# Side-chain replacements in a nanobody designed against a GntR family regulator

The target was a DNA-binding GntR family transcriptional regulator from *Corynebacterium renale*.

Target sequence: MRAETVASALRHAISGGQYRPGQQLVEAELTASYEVSRNTLREAFRMLEHDGIIVRHRNRGCFIAQPSVDDVADIYTARLIIEPGVLRHATTIDMASLWGIVNQAQAAVATNNLGEVAGLNQLFHRRLVAFAASPTLDQTMDSLLARLRLVFLAAVDHDPQFHVPYVDDNAQVCAYLEEGAREKAAGFLEERLRATLRDVRGVLGQ

Starting nanobody, numbered sequentially along the chain: DVQLQESGGGLVQAGGSLRLSCAASGSTFGDYSVGWWRQAPGKEREFVARILVTGYISLADSVKGRFTISIDSAENTLALQMNRLKPEDTAVYYCFARSSRMYWGQGTQVTVSS

Backbone model:
């Protein structure tokens, strides 16, 4: 397994919420899990460190990052450009795929499966960007969402219902897209991204 | 699966009113985003009104202030109240329910004469 493949798998595991902010990465466990050499794993760690997803502490090892509120604001600046831009410019959008994610999230809310709601919200936004058919945007969004998931884990600790309102927001985006109102969908998404940033700041005491 | 049946269409004079109904069987409207599309002769099907599962309502700009959409949960029916009708509202009106799949009714004709 190549270092790039290991880095991608770890990035997705972090985006999926399998790690906590500040958690130490245990190399022996990860080399066993991915069936790779220590050198290959360390190469993958350098890639993740460059992306801001892990932090190396001299003489202590590697740790999952703890992004600041300022880091979150910067991520949202990038998202405000990328995600609405995709809605305005994508040639085709797979509405069944997007509605499928929304329906699963609605079902997860109904059964109080709040961890699944958080993951489905991230999947929705990741799926939106995929419609640009741009490997560069795919890689960028994977990194941004992995960093952002770490902040949302802390937000959920303060408010387990934190992600529930975003299911409705995502449904509204789908509705506008299906109505043929791409500019309304993009504008609504911009407003909801700004509101989400305010919500994160409020939950984390900013 | 949900099956949808429209009713209430007909001929009406400009300025008049009609109320369309859509009955659902096989499932309840509460599980779906639901609403109405219409298709005028020679035109593409266009959005009219929608209620999301959350209760949020959106209407096409061309019908705002004239049309009202509502659900009767006890009767499992969707309604479209159409007031101050114009000849431009002449179309076949289709009830829809949206999940990952789209379900359509057979349509009901609305004709507005001048």
């Amino acid at each position: 397994m190549r270092a790039e493949t290991v880095a991608s798998a770890l990035r997705h595991a972090i985006s999926g919420g399998q790690y906590r902010p500040g958690q130490q990465l245990v190399e022996a466990e990860l080399t066993a899990s991915y069936e790779v050499s220590r050198n290959t794993l360390r190469e993958a760690f350098r890639m993740l460190e460059h992306d801001g997803i892990i932090v190396r502490h001299r003489n202590r090892g590697c740790f999952i990052a703890q992004p600041s509120v300022d880091d979150v604001a910067d991520i949202y600046t990038a998202r405000l450009i990328i995600e609405p831009g995709v809605l305005r410019h994508a040639t085709t959008i797979d509405m069944a795929s997007l509605w499928g994610i929304v329906n699963q999230a609605q079902a997860a809310v109904a059964t109080n499966n709040l961890g699944e709601v958080a993951g489905l919200n991230q999947l929705f936004h990741r799926r939106l960007v995929a419609f640009a058919a741009s490997p560069t945007l795919d890689q960028t969004m994977d990194s941004l969402l992995a960093r952002l998931r770490l902040v949302f884990l802390a937000a959920v600790d303060h408010d387990p219902q934190f992600h529930v309102p975003y299911v409705d927001d995502n449904a509204q985006v789908c509705a506008y897209l299906e109505e043929g109102a791409r500019e309304k969908a993009a504008g609504f998404l911009e407003e909801r991204l700004r509101a989400t940033l305010r919500d994160v700041r409020g939950v984390l005491g900013q | 699966d949900v099956q949808l049946q429209e009713s209430g269409g007909g001929l009406v004079q400009a300025g008049g009113s009609l109320r369309l109904s859509c009955a659902a069987s096989g499932s309840t409207f509460g599980d779906y985003s639901v609403g109405w599309w219409r298709q005028a002769p020679g035109k593409e099907r266009e959005f009219v009104a929608r209620i999301l599962v959350t209760g949020y309502i959106s209407l096409a700009d061309s019908v705002k202030g004239r049309f009202t959409i509502s659900i009767d949960s006890a009767e499992n029916t969707l309604a479209l109240q159409m007031n101050r009708l114009k000849p431009e509202d002449t179309a076949v009106y289709y009830c829809f329910a949206r999940s990952s799949r789209m379900y359509w009714g057979q349509g009901t004709q609305v004709t507005v004469s001048s």

All structures were modelled, and every effect on binding described here is a prediction drawn from them, not a measurement.

## 1. Position 99

The first design had glycine in place of Ser99, in the nanobody's CDR3 loop. The starting sequence had no reliable placement on the target, so the serine had no known partners. The design ranked lower, and the start remained the incumbent. Neither model offered contacts that could explain the difference.

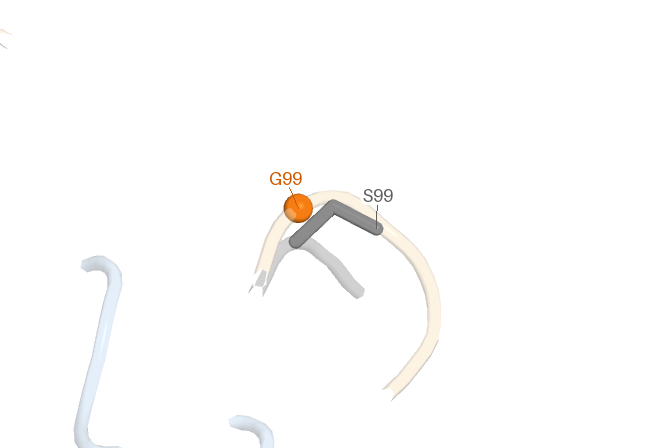
Glycine in place of Ser99, with no target residue near enough to draw; in the close-ups, old side chains are gray, new ones orange and target residues blue. These views use one predicted model apiece and draw its polar contacts as dashes; the description keeps to bonds found in a majority of the models.

## 2. Position 58

Asparagine was tried in place of Ser58, a CDR2 residue likewise without established contacts. Predicted affinity rose sharply, and this design became the incumbent. The nanobody now adopted a well-defined pose, with Asn58 hydrogen-bonded to the target's Gln172 and Glu179 and resting against the latter. An amide reaches farther than a serine hydroxyl and can both donate and accept hydrogen bonds, which probably helped it anchor this pose.

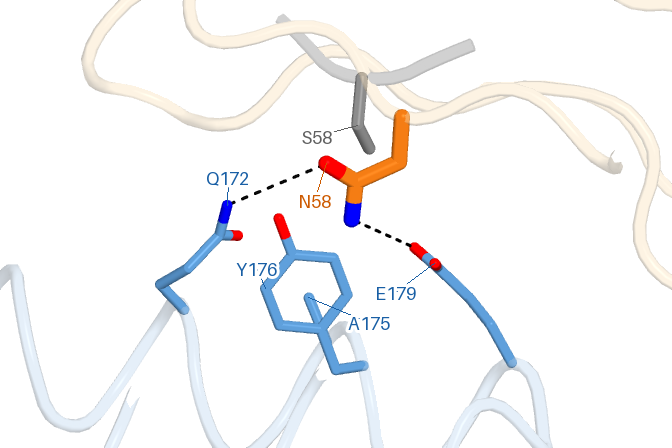
Asparagine in place of Ser58, with the target's Gln172, Ala175, Tyr176 and Glu179.

## 3. Positions 58 and 98

This design combined aspartate in place of Asn58 with glutamate in place of Arg98. Besides the hydrogen bonds of Asn58, the incumbent had Arg98, in CDR3, lying against the target's Trp99 and forming a salt bridge with its Glu178. The design ranked far lower and could not be placed reliably. Both replacements brought negative charge toward target glutamates, so repulsion was plausible, though their shares could not be separated.

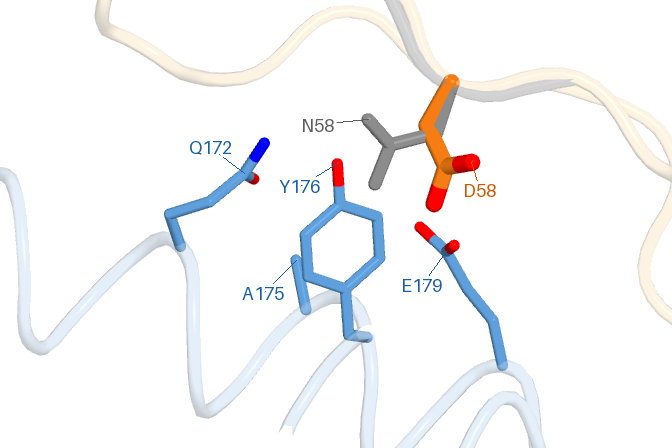
Aspartate in place of Asn58, with the target's Gln172, Ala175, Tyr176 and Glu179.

## 4. Positions 58 and 100

Histidine in place of Asn58 was paired with proline in place of Ser100. The asparagine had bonded to the target's Gln172 and Glu179, while the CDR3 serine only grazed its Trp99, Gly100 and Asn103. Predicted affinity was essentially unchanged, and the incumbent stayed. The pose differed, however: His58 lay against the target's Trp99, and Pro100 against its Pro165. The similar rank therefore seemed to reflect another way of docking, and did not show that histidine could do the asparagine's job.

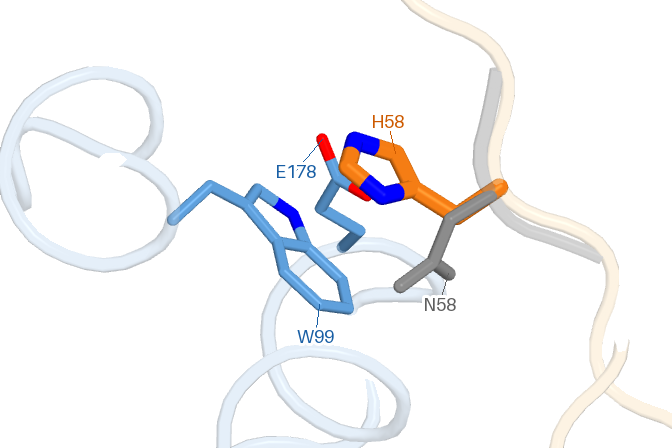
Histidine in place of Asn58, with the target's Trp99 and Glu178.

## 5. Position 53

Glutamate was introduced in place of Val53, a CDR2 residue with no consistent target contact. The modelled interaction became much weaker, and no dependable pose remained. Lost contacts could not explain this, although extra negative charge may have been unwelcome near an acidic surface.

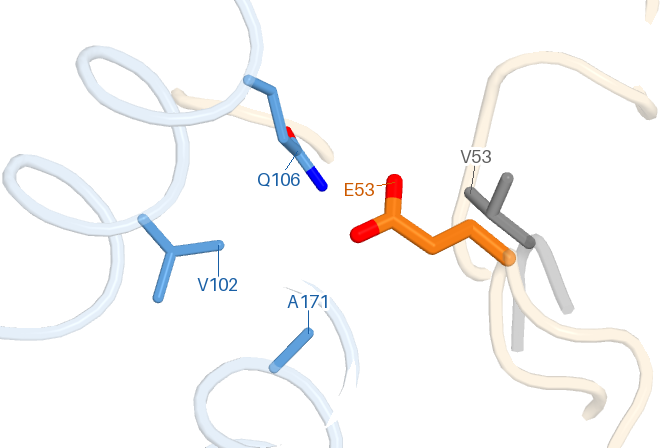
Glutamate in place of Val53, with the target's Val102, Gln106 and Ala171.

## 6. Positions 50 and 100

Here isoleucine stood in place of Arg50, and valine in place of the lightly engaged Ser100. Arg50, in CDR2, had rested on the target's Ala175 and formed salt bridges with its Glu178 and Glu179. Predicted affinity fell steeply, and the placement became uncertain. Isoleucine cannot pair with carboxylates, which suggested one cause, but the valine may also have contributed.

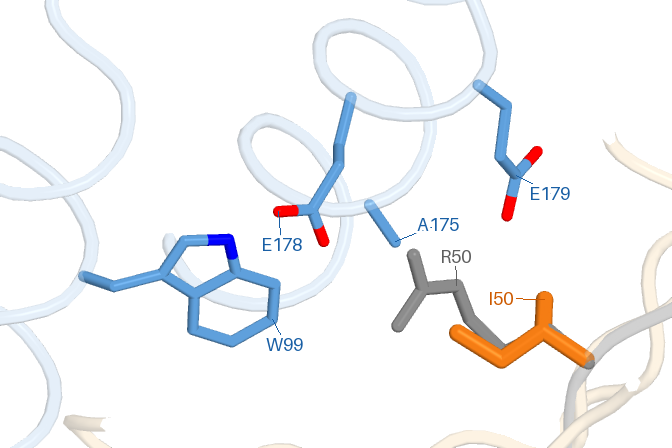
Isoleucine in place of Arg50, with the target's Trp99, Ala175, Glu178 and Glu179.

## 7. Positions 52 and 56

Both replacements lay in CDR2: tyrosine in place of Leu52 and glycine in place of Tyr56. The leucine had packed against the target's Gln172 and Ala175, and the original tyrosine against Gln172. The pair ranked well below the incumbent, without a settled pose. A ring at 52 may have crowded the target helix, while glycine left no side chain at 56 to cover Gln172.

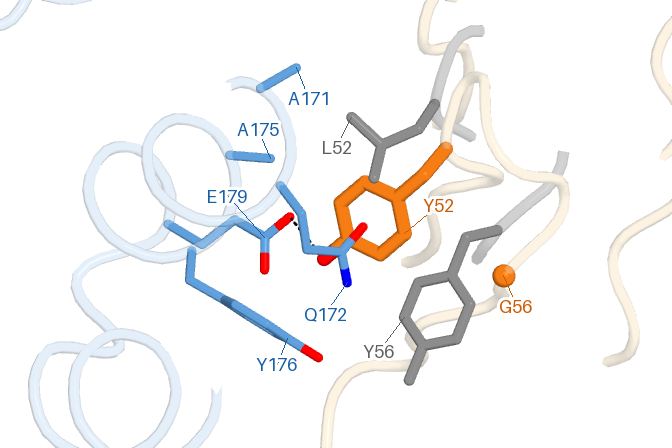
Tyrosine in place of Leu52 and glycine in place of Tyr56, with the target's Ala171, Gln172, Ala175, Tyr176 and Glu179.

## 8. Positions 50 and 56

The next design had lysine in place of Arg50, the partner of the target's Glu178 and Glu179, and phenylalanine in place of Tyr56, which lay on its Gln172. Although both replacements were conservative, the modelled interaction weakened greatly and the pose was lost. Lysine keeps the charge but lacks the broad guanidinium group that can span neighbouring carboxylates. That difference, or the missing tyrosine hydroxyl, could have been responsible.

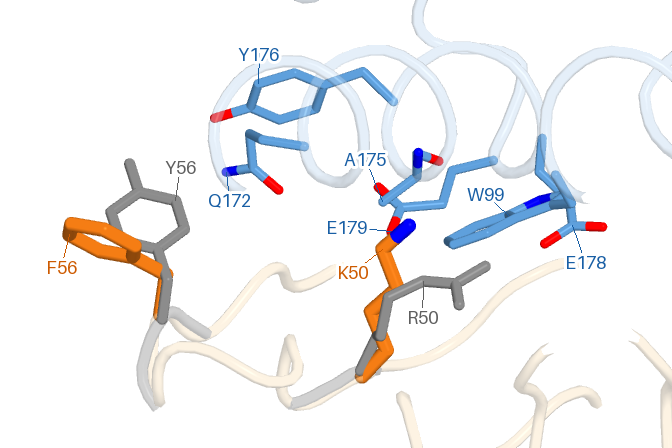
Lysine in place of Arg50 and phenylalanine in place of Tyr56, with target residues including Gln172, Glu178 and Glu179.

## 9. Positions 50 and 56

Leucine in place of the salt-bridging Arg50 was combined with glutamate in place of Tyr56, the neighbour of the target's Gln172. This design ranked far lower and found no stable placement. It removed a positive charge and added a negative one, both probably ill suited to the acidic helix opposite.

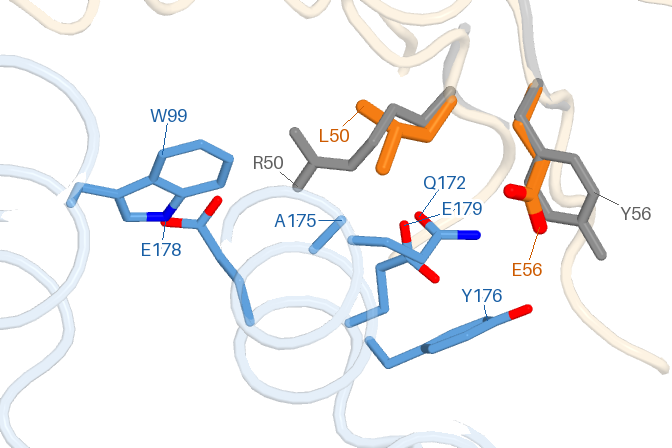
Leucine in place of Arg50 and glutamate in place of Tyr56, with target residues including Gln172, Glu178 and Glu179.

## 10. Positions 50 and 56

Aspartate in place of Arg50 and asparagine in place of Tyr56 altered the same contacts, with the target's glutamates and Gln172 respectively. A large fall in predicted affinity followed, again without a credible pose. Aspartate would be expected to repel the glutamates that arginine had attracted, though the smaller residue at 56 may also have cost packing.

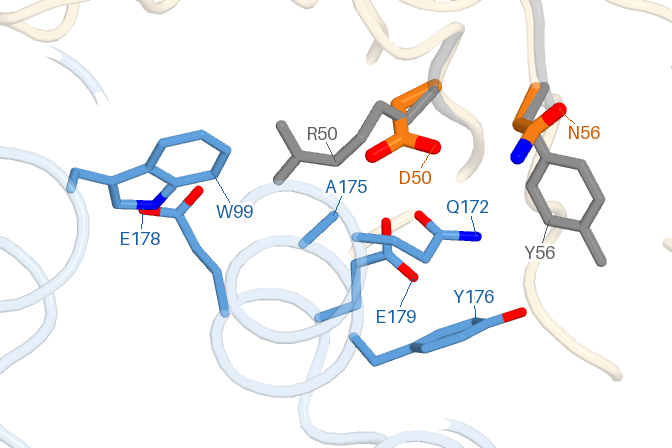
Aspartate in place of Arg50 and asparagine in place of Tyr56, with target residues including Gln172, Glu178 and Glu179.

## 11. Position 52

The only replacement was valine in place of Leu52, which had packed against the target's Gln172 and Ala175. The modelled interaction was much weaker, and the pose did not hold. Hydrophobicity alone was apparently insufficient: valine is shorter and branches next to the backbone, so it probably could not reproduce leucine's fit.

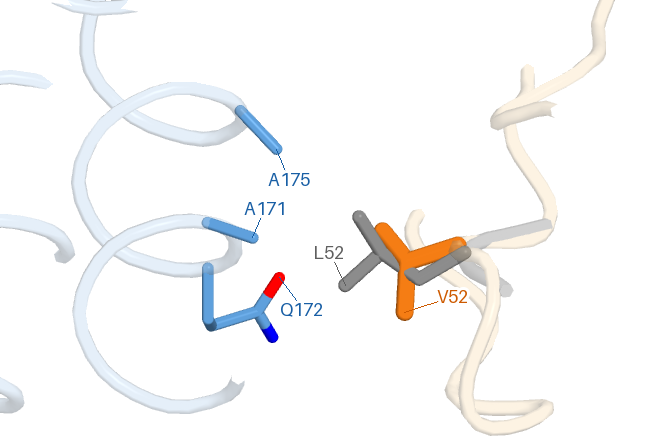
Valine in place of Leu52, with the target's Ala171, Gln172 and Ala175.

## 12. Position 100

Proline in place of Ser100, which brushed the target's Trp99, Gly100 and Asn103, was now tested alone. The design ranked far lower and had no trustworthy pose. Such light contacts hardly explained the loss, but proline may have restricted the shape CDR3 needed in this pose. The same proline had been tolerated in design 4, where His58 accompanied it and the nanobody docked differently.

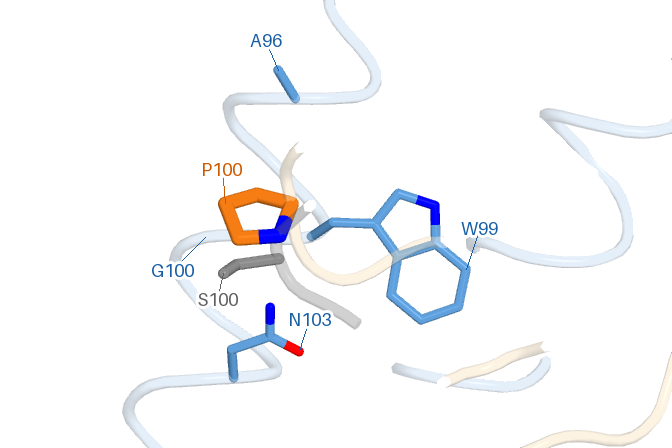
Proline in place of Ser100, with the target's Ala96, Trp99, Gly100 and Asn103.

## 13. Positions 52 and 56

This design carried tyrosine in place of Leu52 and asparagine in place of Tyr56. Both original residues had touched the target's Gln172, and the leucine also its Ala175. Predicted affinity dropped markedly, leaving the pose unresolved. As in design 7, a bulkier residue at 52 and a smaller one at 56 may have spoiled the fit, and neither could be blamed alone.

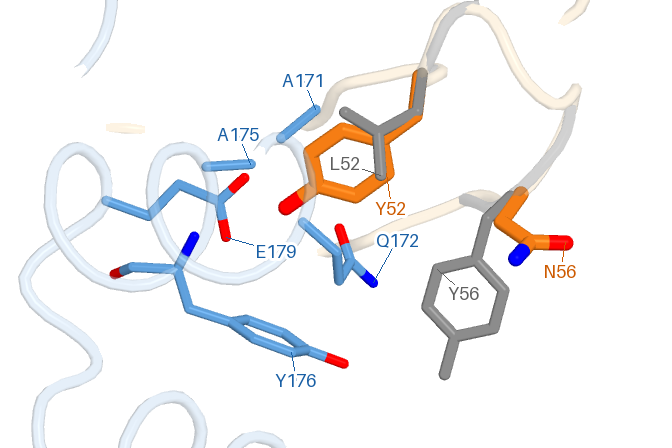
Tyrosine in place of Leu52 and asparagine in place of Tyr56, with the target's Ala171, Gln172, Ala175, Tyr176 and Glu179.

## 14. Positions 52 and 99

Isoleucine in place of Leu52 came with threonine in place of Ser99. The leucine had lain on the target's Gln172 and Ala175, whereas the serine made only glancing contact with its Trp99 and Asn103. The design ranked much lower and could not be positioned reliably. Isoleucine matches leucine's size but branches like valine, consistent with shape mattering at 52, although the threonine's effect was unknown.

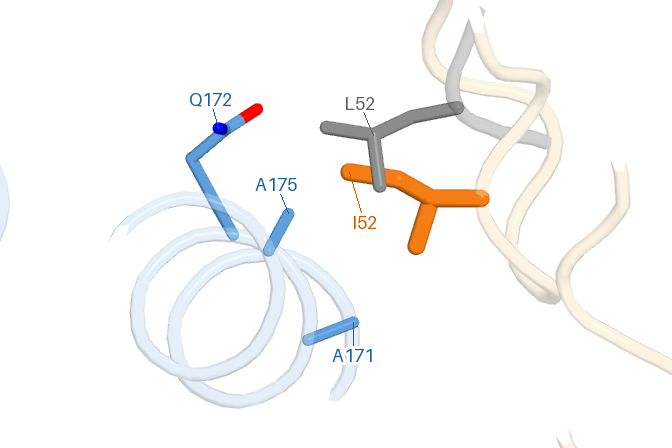
Isoleucine in place of Leu52, with the target's Ala171, Gln172 and Ala175.

## 15. Positions 56 and 99

Arginine in place of Tyr56 was joined by glycine in place of Ser99. The tyrosine had rested on the target's Gln172, and the serine had skimmed its Trp99 and Asn103. The modelled interaction became far stronger, and this design, which retained Asn58, became the incumbent.

Arg56 kept the packing against Gln172 and added a salt bridge to the target's Asp168, while Gly99 remained marginal to the interface. Elsewhere, the nanobody's Ser33, Trp37 and Val53 gained contacts with the target's Trp99, Glu179 and Gln106 respectively, and Leu52 lost touch with Gln172. The new charge pair was an attractive explanation, but arginine was never tested alone. Glycine had ranked lower in the starting background, yet here it might have helped CDR3 adjust.

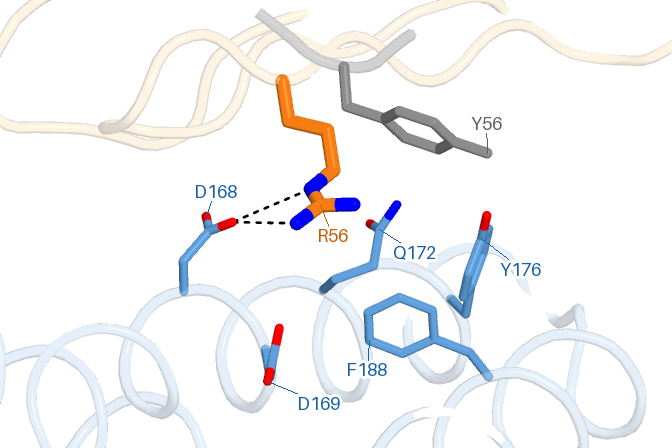
Arginine in place of Tyr56, with the target's Asp168, Asp169, Gln172, Tyr176 and Phe188.

## 16. Positions 50 and 98

Tryptophan was introduced in place of both Arg50 and Arg98. The former had engaged the target's Ala175, Glu178 and Glu179, and the latter its Trp99 and Glu178. Predicted affinity fell sharply, and no convincing pose survived. Bulky, uncharged rings probably could not compensate for the lost salt bridges.

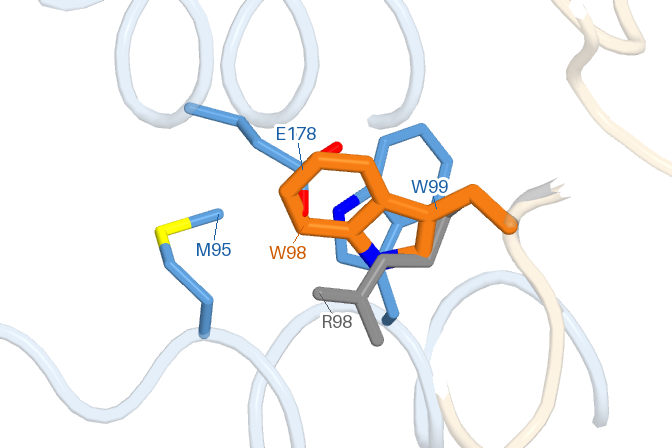
Tryptophan in place of Arg98, with the target's Met95, Trp99 and Glu178.

## What the predictions favored

Design 15 was the best overall and ranked far above the start, carrying Arg56, Asn58 and Gly99.

Final sequence: DVQLQESGGGLVQAGGSLRLSCAASGSTFGDYSVGWWRQAPGKEREFVARILVTGRINLADSVKGRFTISIDSAENTLALQMNRLKPEDTAVYYCFARGSRMYWGQGTQVTVSS

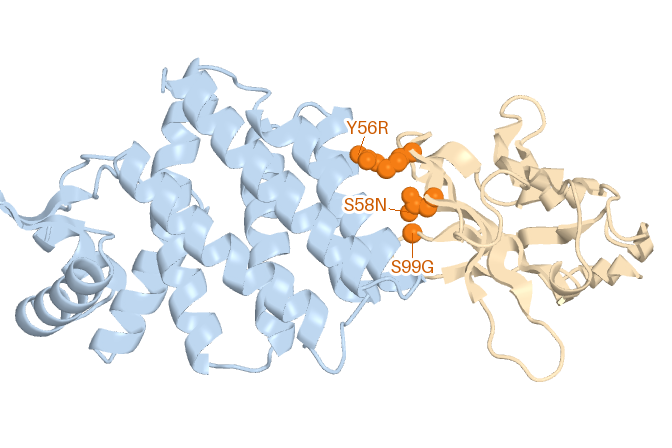
The final complex, with the target pale blue, the nanobody pale orange and side chains differing from the start as orange spheres.

The predictions favored positive charge facing the target's acidic helix: Arg56 toward Asp168, Arg50 toward Glu178 and Glu179, and Arg98 toward Glu178 while also lying on Trp99. These arginines were only ever varied alongside other positions, so their individual contributions remained inferences. Single replacements supported asparagine at 58, hydrogen-bonding to the target's Gln172 and Glu179, and leucine at 52, which finally packed against its Ala171 and Ala175.

Around this core, the nanobody's Thr54 hydrogen-bonded to the target's Asp168, its framework Trp37 and Phe47 rested on Glu179, and its Met102 on Glu178. Its Asp61 paired with the target's Lys184, although its Lys64 placed a like charge nearby.

For this pose, the predictions argued against acidic residues at 50, 53, 56, 58 or 98, against giving up the arginines, even for lysine at 50, against β-branched or aromatic residues at 52, and against proline at 100. They favored long basic side chains at the carboxylates, with a neutral amide and a closely fitted leucine among them.